# Fitting a nanobody to a PqqD family protein

A protein surface that mixes charged and nonpolar side chains poses a chemical problem: a binder must cover the greasy groups without stranding charges away from water. Here that surface belonged to a PqqD family protein from Candidatus Portnoybacteria, and the binder was a nanobody of 112 residues. All structures and outcomes were computed, so prediction rather than experiment decided each comparison.

Target sequence: MEKLNSIYRKNPTVVTKKIGDRIIIVPTQQQTNDFESVFSLNDMAAGIWVMIDGQTPLSTIKERIFQTFDVAPKQAHKDLTDFVLRLKGLNMILLC

Starting nanobody: EVQLVESGGGLVQAGGSLRLSCVASGIISDDTIMAWYRQPPGNERDWVATIFGDIAFYADSVKGRFTVSRDNAKNTLYLQMNSLEPEDTATYYCWDDNENIWGQGTLVTVSS

Predicted structure:
Amino acid sequence: MEKLNSIYRKNPTVVTKKIGDRIIIVPTQQQTNDFESVFSLNDMAAGIWVMIDGQTPLSTIKERIFQTFDVAPKQAHKDLTDFVLRLKGLNMILLC
Amino acid sequence: EVQLVESGGGLVQAGGSLRLSCVASGIISDDTIMAWYRQPPGNERDWVATIFGDIAFYADSVKGRFTVSRDNAKNTLYLQMNSLEPEDTATYYCWDDNENIWGQGTLVTVSS
């Protein structure tokens, strides 16, 4: 389980774009012809991504998500934890 | 090289309104994540609002009273503050996530 006092920053190689009403994140392309690492974020995931800023602990991000999205605290915790673990596994965020 | 300059702070009576501006020396766009923070005297810096594209997030303490917006043509981030209360007294800071920089702050004092 990821510690909530941890602070992450976005990997500077990841590009954030708004396309239509969706937010996507794209790792720096190191393959010549592959766009399969494009991730379309739902509203909550986009909120989490936006708030990962290299200075805000995950516990604080969870509180902001709870304030912004009218969700149960247990669900906010699960959604944050699951998404952070996925981003770590894909090297899209870096532990400070 | 990139700098953020806040302005628009001042003394205002409770119930009043102010609009803060943050001018970036670099280009801001719909892809720029920007935020407002505030630091009350003698206290920690508190998050106020974050904007990305047309998506905005607000602290509970300011929802319904404050609106963050951006004018990309002017490289300017705004904070419209309505129904101000003495508890809103603070130095307000602009933050640019893409450049990892803060502005120098603008002081807002709300008198009762």

Residues are numbered sequentially along each chain, not by an antibody convention. Each design was made from the best so far, called the current lead, and compared with it.

## The CDR2 loop

The first design put glutamine in place of Gly53, which only grazed the target's Lys18. It was predicted to bind more loosely than the starting nanobody. No reliable bound arrangement emerged, possibly because the loop lacked room for a long polar side chain.

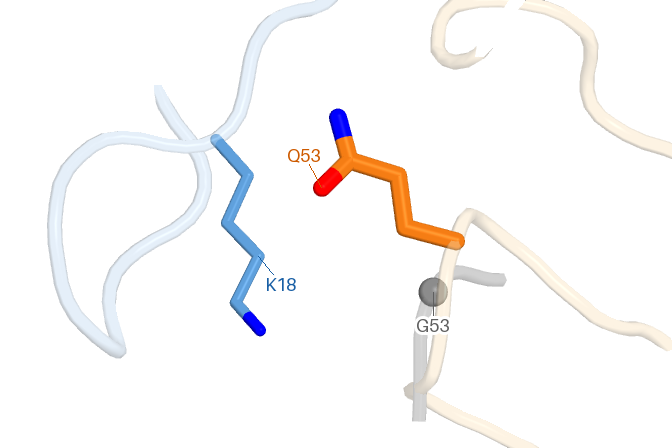
Glutamine in place of Gly53 near the target's Lys18, with the old residue gray, the new orange and the target's blue. Here and below, any dashes link polar atoms that lie close in one sampled model; the description keeps to bonds found in a majority of the models.

Next came arginine in place of Phe57, whose ring lay against the target's Gly47, Met51, Thr68 and Phe69. With arginine present, predicted binding fell. The complex could not be modelled with confidence; a charge probably suited this largely nonpolar patch poorly.

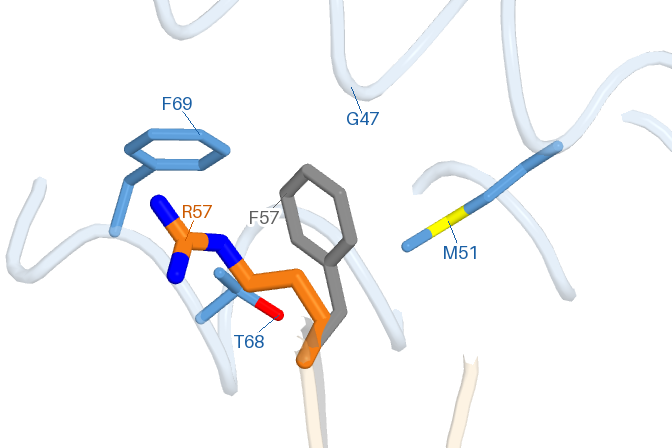
Arginine in place of Phe57, overlaid on the earlier pose, with the target's Gly47, Met51, Thr68 and Phe69.

Leucine was then tried in place of Ile55, which rested on the target's Ile23. Modelled binding was probably indistinguishable from that of the current lead, which was kept. Leucine made the same contact, as suited so similar a side chain, and the binder's Asp60 gained a hydrogen bond to the target's Gln67.

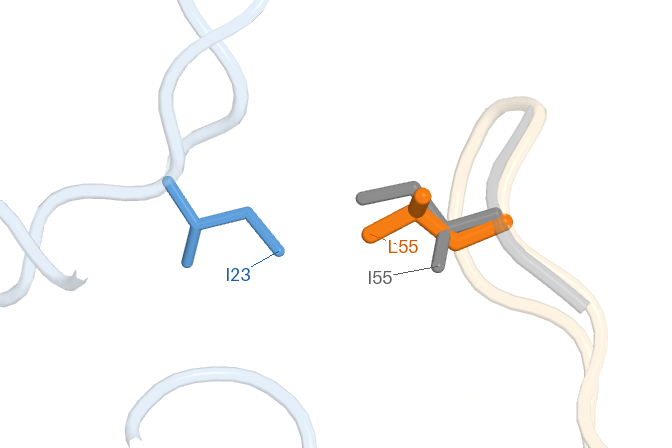
Leucine in place of Ile55, beside the target's Ile23.

## CDR3 and the target's helices

In CDR3, serine was put in place of Trp95, which leaned on the target's Gln55. Predicted affinity diminished relative to the current lead. The binder's placement became uncertain, suggesting that the large ring had supplied useful packing or supported the loop.

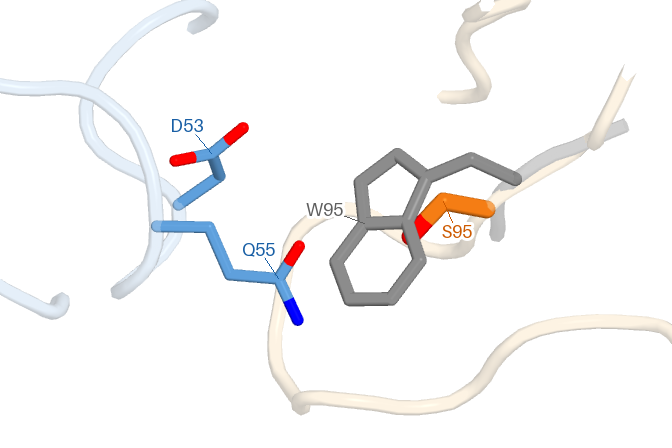
Serine in place of Trp95, with the target's Asp53 and Gln55.

Another design carried asparagine in place of Phe57, the ring covering the target's Gly47, Met51, Thr68 and Phe69. It was predicted to hold the target more loosely. No dependable complex resulted, but asparagine and arginine together implied a preference for nonpolar side chains here.

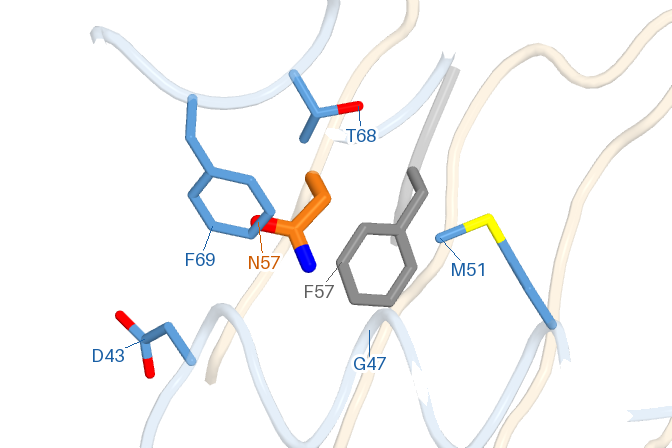
Asparagine in place of Phe57, with the target's Gly47, Met51, Thr68 and Phe69.

Valine in place of Asp97 changed a residue that formed a salt bridge with the target's Lys10. With this mutation, computed binding fell. The geometry was unresolved, although valine's inability to pair with lysine offered a likely explanation.

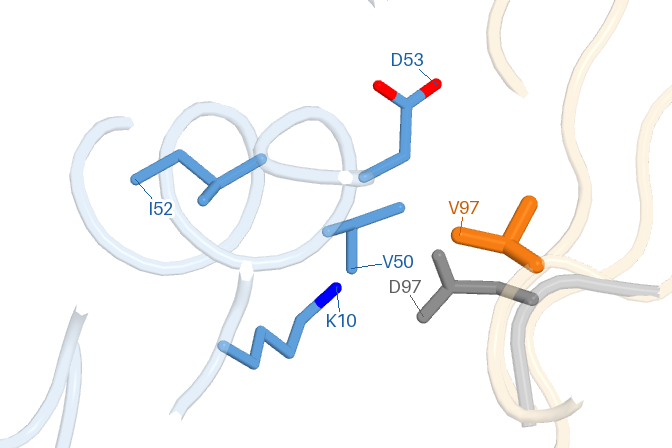
Valine in place of Asp97, overlaid on the earlier pose, with the target's Lys10, Val50, Ile52 and Asp53.

The next design combined leucine in place of Ile55 with leucine in place of Phe57. The isoleucine had touched the target's Ile23, and the ring its Gly47, Met51, Thr68 and Phe69. Predicted binding was probably no different, so the current lead stood. Leu55 reached the target's Ile23, Ala46 and Val50, whereas Leu57 kept only the target's Met51. Broader packing at one position may have offset narrower packing at the other.

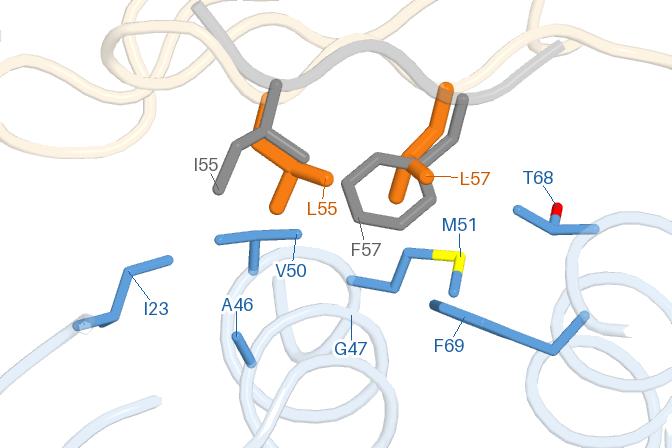
Leucines in place of Ile55 and Phe57, with target residues including Ile23, Ala46, Val50 and Met51.

## Around the target's Lys18 and Val50

Alanine in place of Gly53 added a methyl group where the binder scarcely met the target's Lys18. Predicted affinity improved, and this design became the current lead. Ala53 settled against that lysine, although the binder's Asp31 lost its hydrogen bond to the lysine's backbone. A methyl group plausibly filled a space too small for glutamine, and may also have stiffened the loop.

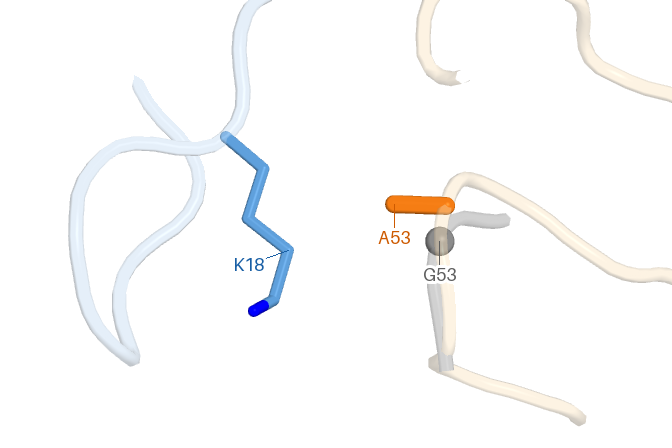
Alanine in place of Gly53, beside the target's Lys18.

In CDR1, phenylalanine went in place of Ile33, which contacted the target's Val50. This design was predicted to bind far more loosely. It gave no trustworthy bound structure; since both residues are hydrophobic, the ring's bulk or shape was the likelier problem.

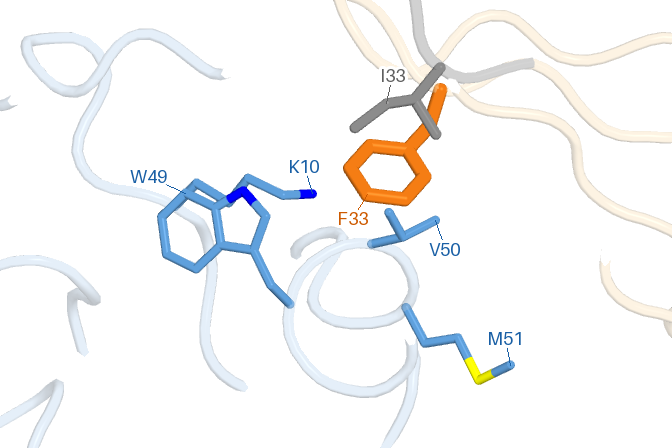
Phenylalanine in place of Ile33, overlaid on the earlier pose, with the target's Lys10, Trp49, Val50 and Met51.

Leucine was next tested alone in place of Phe57, which in this lead touched the target's Gly47, Val50, Met51 and Thr68. With leucine there, modelled binding fell. Leu57 reached only the target's Met51, and the binder's Ile55 lost contact with the target's Lys18. In this setting, the smaller side chain apparently covered too little of the helical patch.

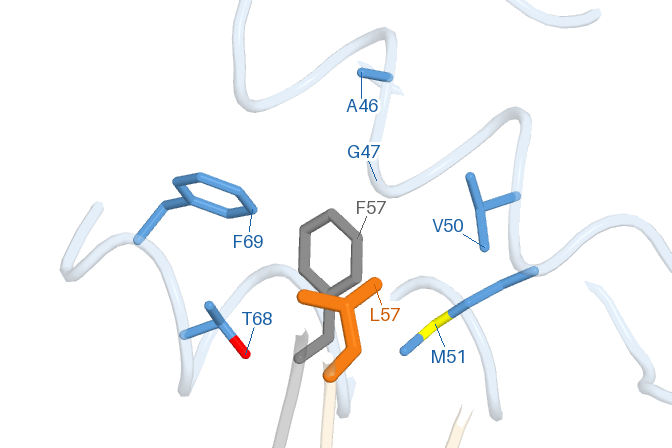
Leucine in place of Phe57, with target residues including Gly47, Val50, Met51 and Thr68.

## CDR2 against the target's strands

Leucine in place of Phe52 replaced a ring lying on the target's Thr16, Lys17 and Ile23. Expected binding was probably indistinguishable from that of the current lead, and the mutation was not kept. Leu52 met the target's Ile23 and Val50, suggesting that aliphatic packing could substitute for the ring.

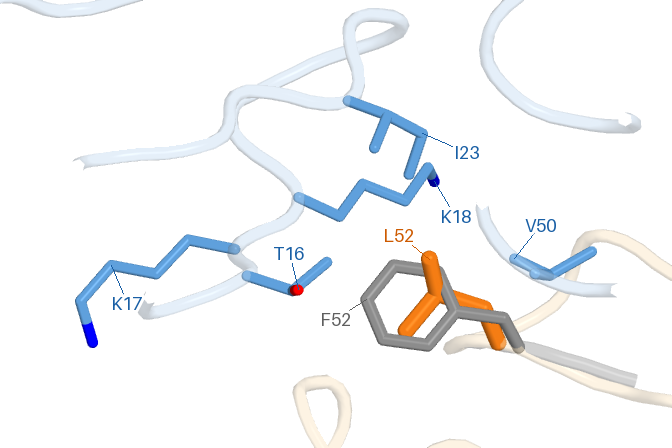
Leucine in place of Phe52, with the target's Thr16, Lys17, Lys18, Ile23 and Val50.

A paired design put methionine in place of Phe52 and tryptophan in place of Asp54. The phenylalanine had touched the target's Thr16, Lys17 and Ile23, while the aspartate had formed a salt bridge with its Lys18. Predicted affinity improved, and both mutations were carried forward.

Met52 lay against the target's Thr16, Ile23 and Val50, and Trp54 against its Lys18 and Asp21. The binder's Asp30 now packed and formed a salt bridge with that lysine, and Asp31 regained its hydrogen bond to the lysine's backbone. Meanwhile, the binder's Trp47 and Ile55 lost contact with the target's Met51 and Lys18, respectively. Covering the lysine's hydrocarbon stem while still pairing its charge may have helped, but neither mutation could be credited alone.

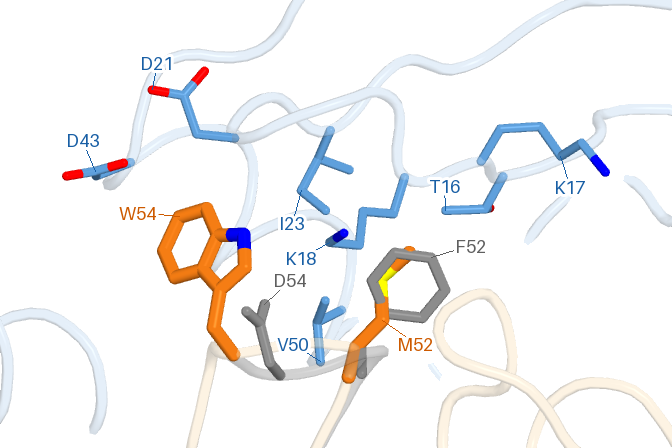
Methionine in place of Phe52 and tryptophan in place of Asp54, with target residues including Thr16, Lys18, Asp21 and Ile23.

Tyrosine followed in place of Met52, which sat among the target's Thr16, Ile23 and Val50. The design was predicted to bind much more loosely. No convincing complex was obtained. Phenylalanine had fitted earlier, so the difficulty may have been burial of the hydroxyl group, or crowding now that Trp54 was present.

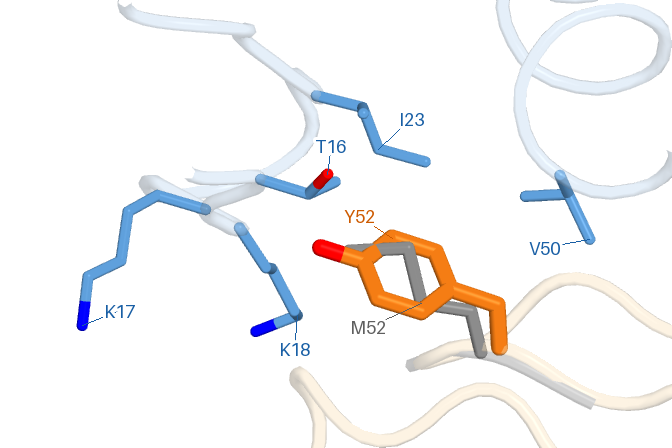
Tyrosine in place of Met52, with the target's Thr16, Lys17, Lys18, Ile23 and Val50.

## The helical face and its surroundings

Leucine in place of Phe57 was then tried in the lead carrying Met52 and Trp54, where the ring touched the target's Gly47, Met51, Thr68 and Phe69. With this mutation, predicted binding rose, giving a new lead. Leu57 preserved all those contacts, and the binder's Trp47 regained the target's Met51. The target's Asp43 also gained a hydrogen bond from the binder's Trp54 and packing from its Ile55. The altered loop perhaps seated better with leucine, which would explain why the same mutation had been unfavorable before.

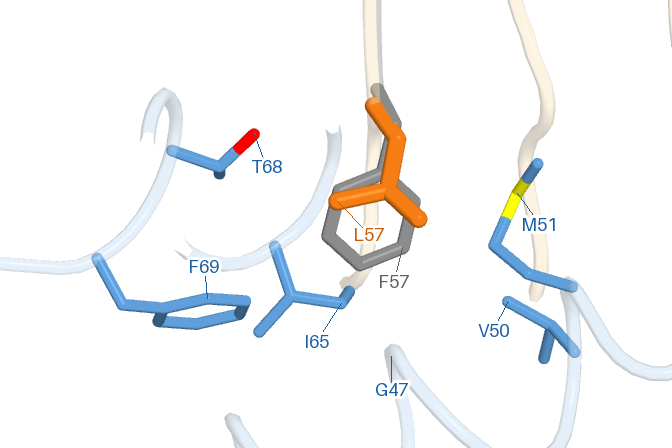
Leucine in place of Phe57, with target residues including Gly47, Met51, Ile65, Thr68 and Phe69.

Arginine in place of Glu99 reversed a CDR3 charge that had no consistent partner on the target. Modelled binding was probably far looser than in the current lead. The binder could not be placed reliably, and direct contacts did not explain the result.

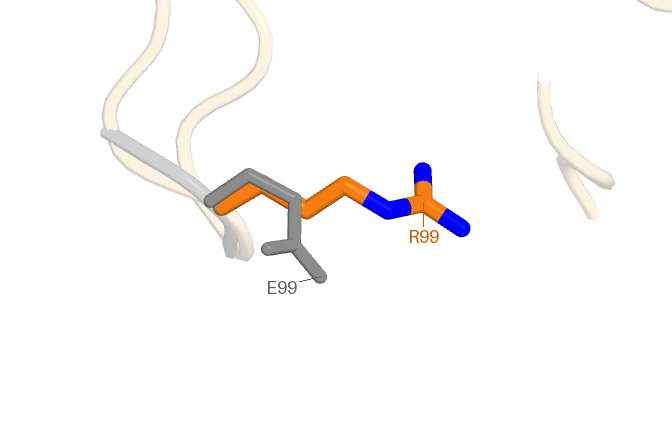
Arginine in place of Glu99, overlaid on the earlier pose, with no target residue near enough to draw.

Leucine in place of Met52 was combined with glutamate in place of Ile55. The methionine had contacted the target's Thr16, Ile23 and Val50, and the isoleucine its Ile23, Asp43 and Ala46. Predicted affinity diminished sharply, and no credible arrangement emerged. Leucine had been tolerated at position 52 in an earlier lead, so suspicion fell on a carboxylate beside nonpolar groups and the target's Asp43, although this design did not separate the mutations.

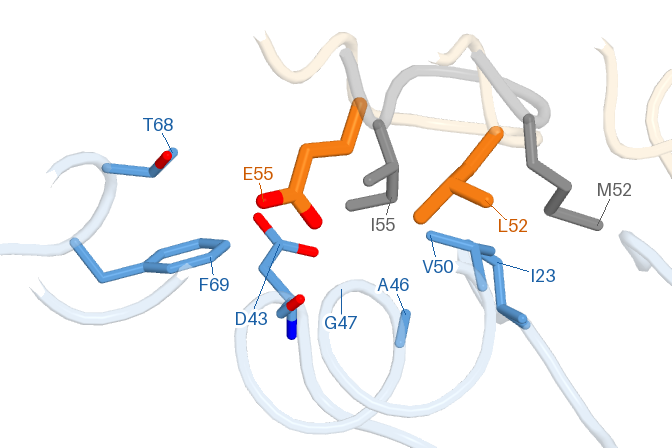
Leucine in place of Met52 and glutamate in place of Ile55, overlaid on the earlier pose, with target residues including Ile23, Asp43, Ala46 and Val50.

Isoleucine was put in place of Ala56, which just brushed the target's Thr68. The design was predicted to bind more tightly and became the current lead. Ile56 still made only glancing contact, and Leu57 lost its packing against the target's Gly47. The contacts therefore left the gain unexplained, though a branched side chain might have steadied the backbone.

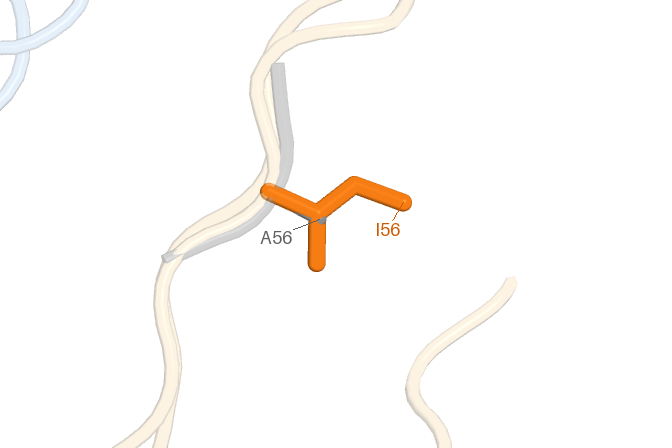
Isoleucine in place of Ala56, with no target residue near enough to draw.

Phenylalanine in place of Ile33 was revisited in this lead, where isoleucine still rested on the target's Val50. With the ring present, computed binding fell steeply. Again the complex was uncertain, consistent with a poor fit that the CDR2 changes had not relieved.

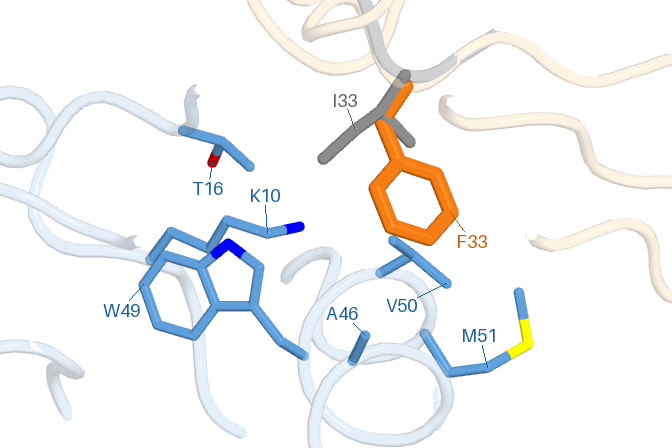
Phenylalanine in place of Ile33, overlaid on the earlier pose, with target residues including Thr16, Trp49, Val50 and Met51.

## The interface as a whole

The best design was the lead carrying Met52, Ala53, Trp54, Ile56 and Leu57, all in CDR2. Its interface was modelled with confidence, and its predicted binding was far better than that of the starting nanobody.

Final sequence: EVQLVESGGGLVQAGGSLRLSCVASGIISDDTIMAWYRQPPGNERDWVATIMAWIILYADSVKGRFTVSRDNAKNTLYLQMNSLEPEDTATYYCWDDNENIWGQGTLVTVSS

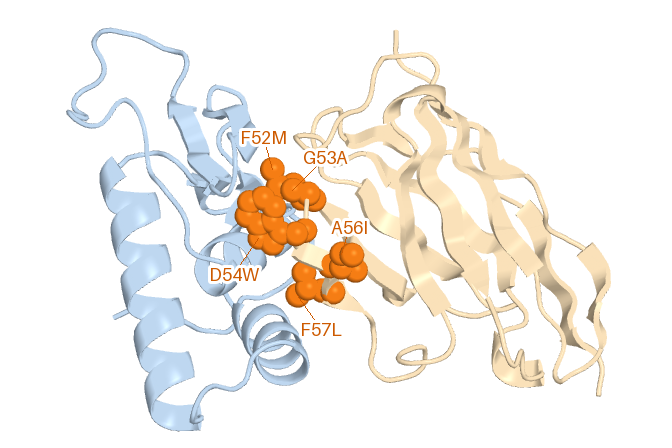
The final complex, with the target pale blue, the binder pale orange and the mutated side chains as orange spheres.

The predictions favored a hydrophobic center, with binder positions 33, 52, 55 and 57 covering the target's Ile23, Val50 and Met51. Isoleucine suited positions 33 and 55, with leucine also tolerated at 55. Position 52 accepted phenylalanine, leucine or methionine, and leucine surpassed phenylalanine at 57 only once Met52 and Trp54 were present. Small Ala53 and broad Trp54 covered the target's Lys18, while isoleucine was preferred at 56 for reasons that remained unclear.

Polar partners surrounded this center: the binder's Asp30 and Asp97 paired with the target's Lys18 and Lys10, and framework Asp60 and Lys63 formed hydrogen bonds with the target's Gln67. On the binder, the predictions favored keeping Trp95, Asp97 and Glu99, and avoiding phenylalanine at 33, tyrosine at 52, glutamine at 53, polar or charged residues at 57 and, probably, a negative charge at 55.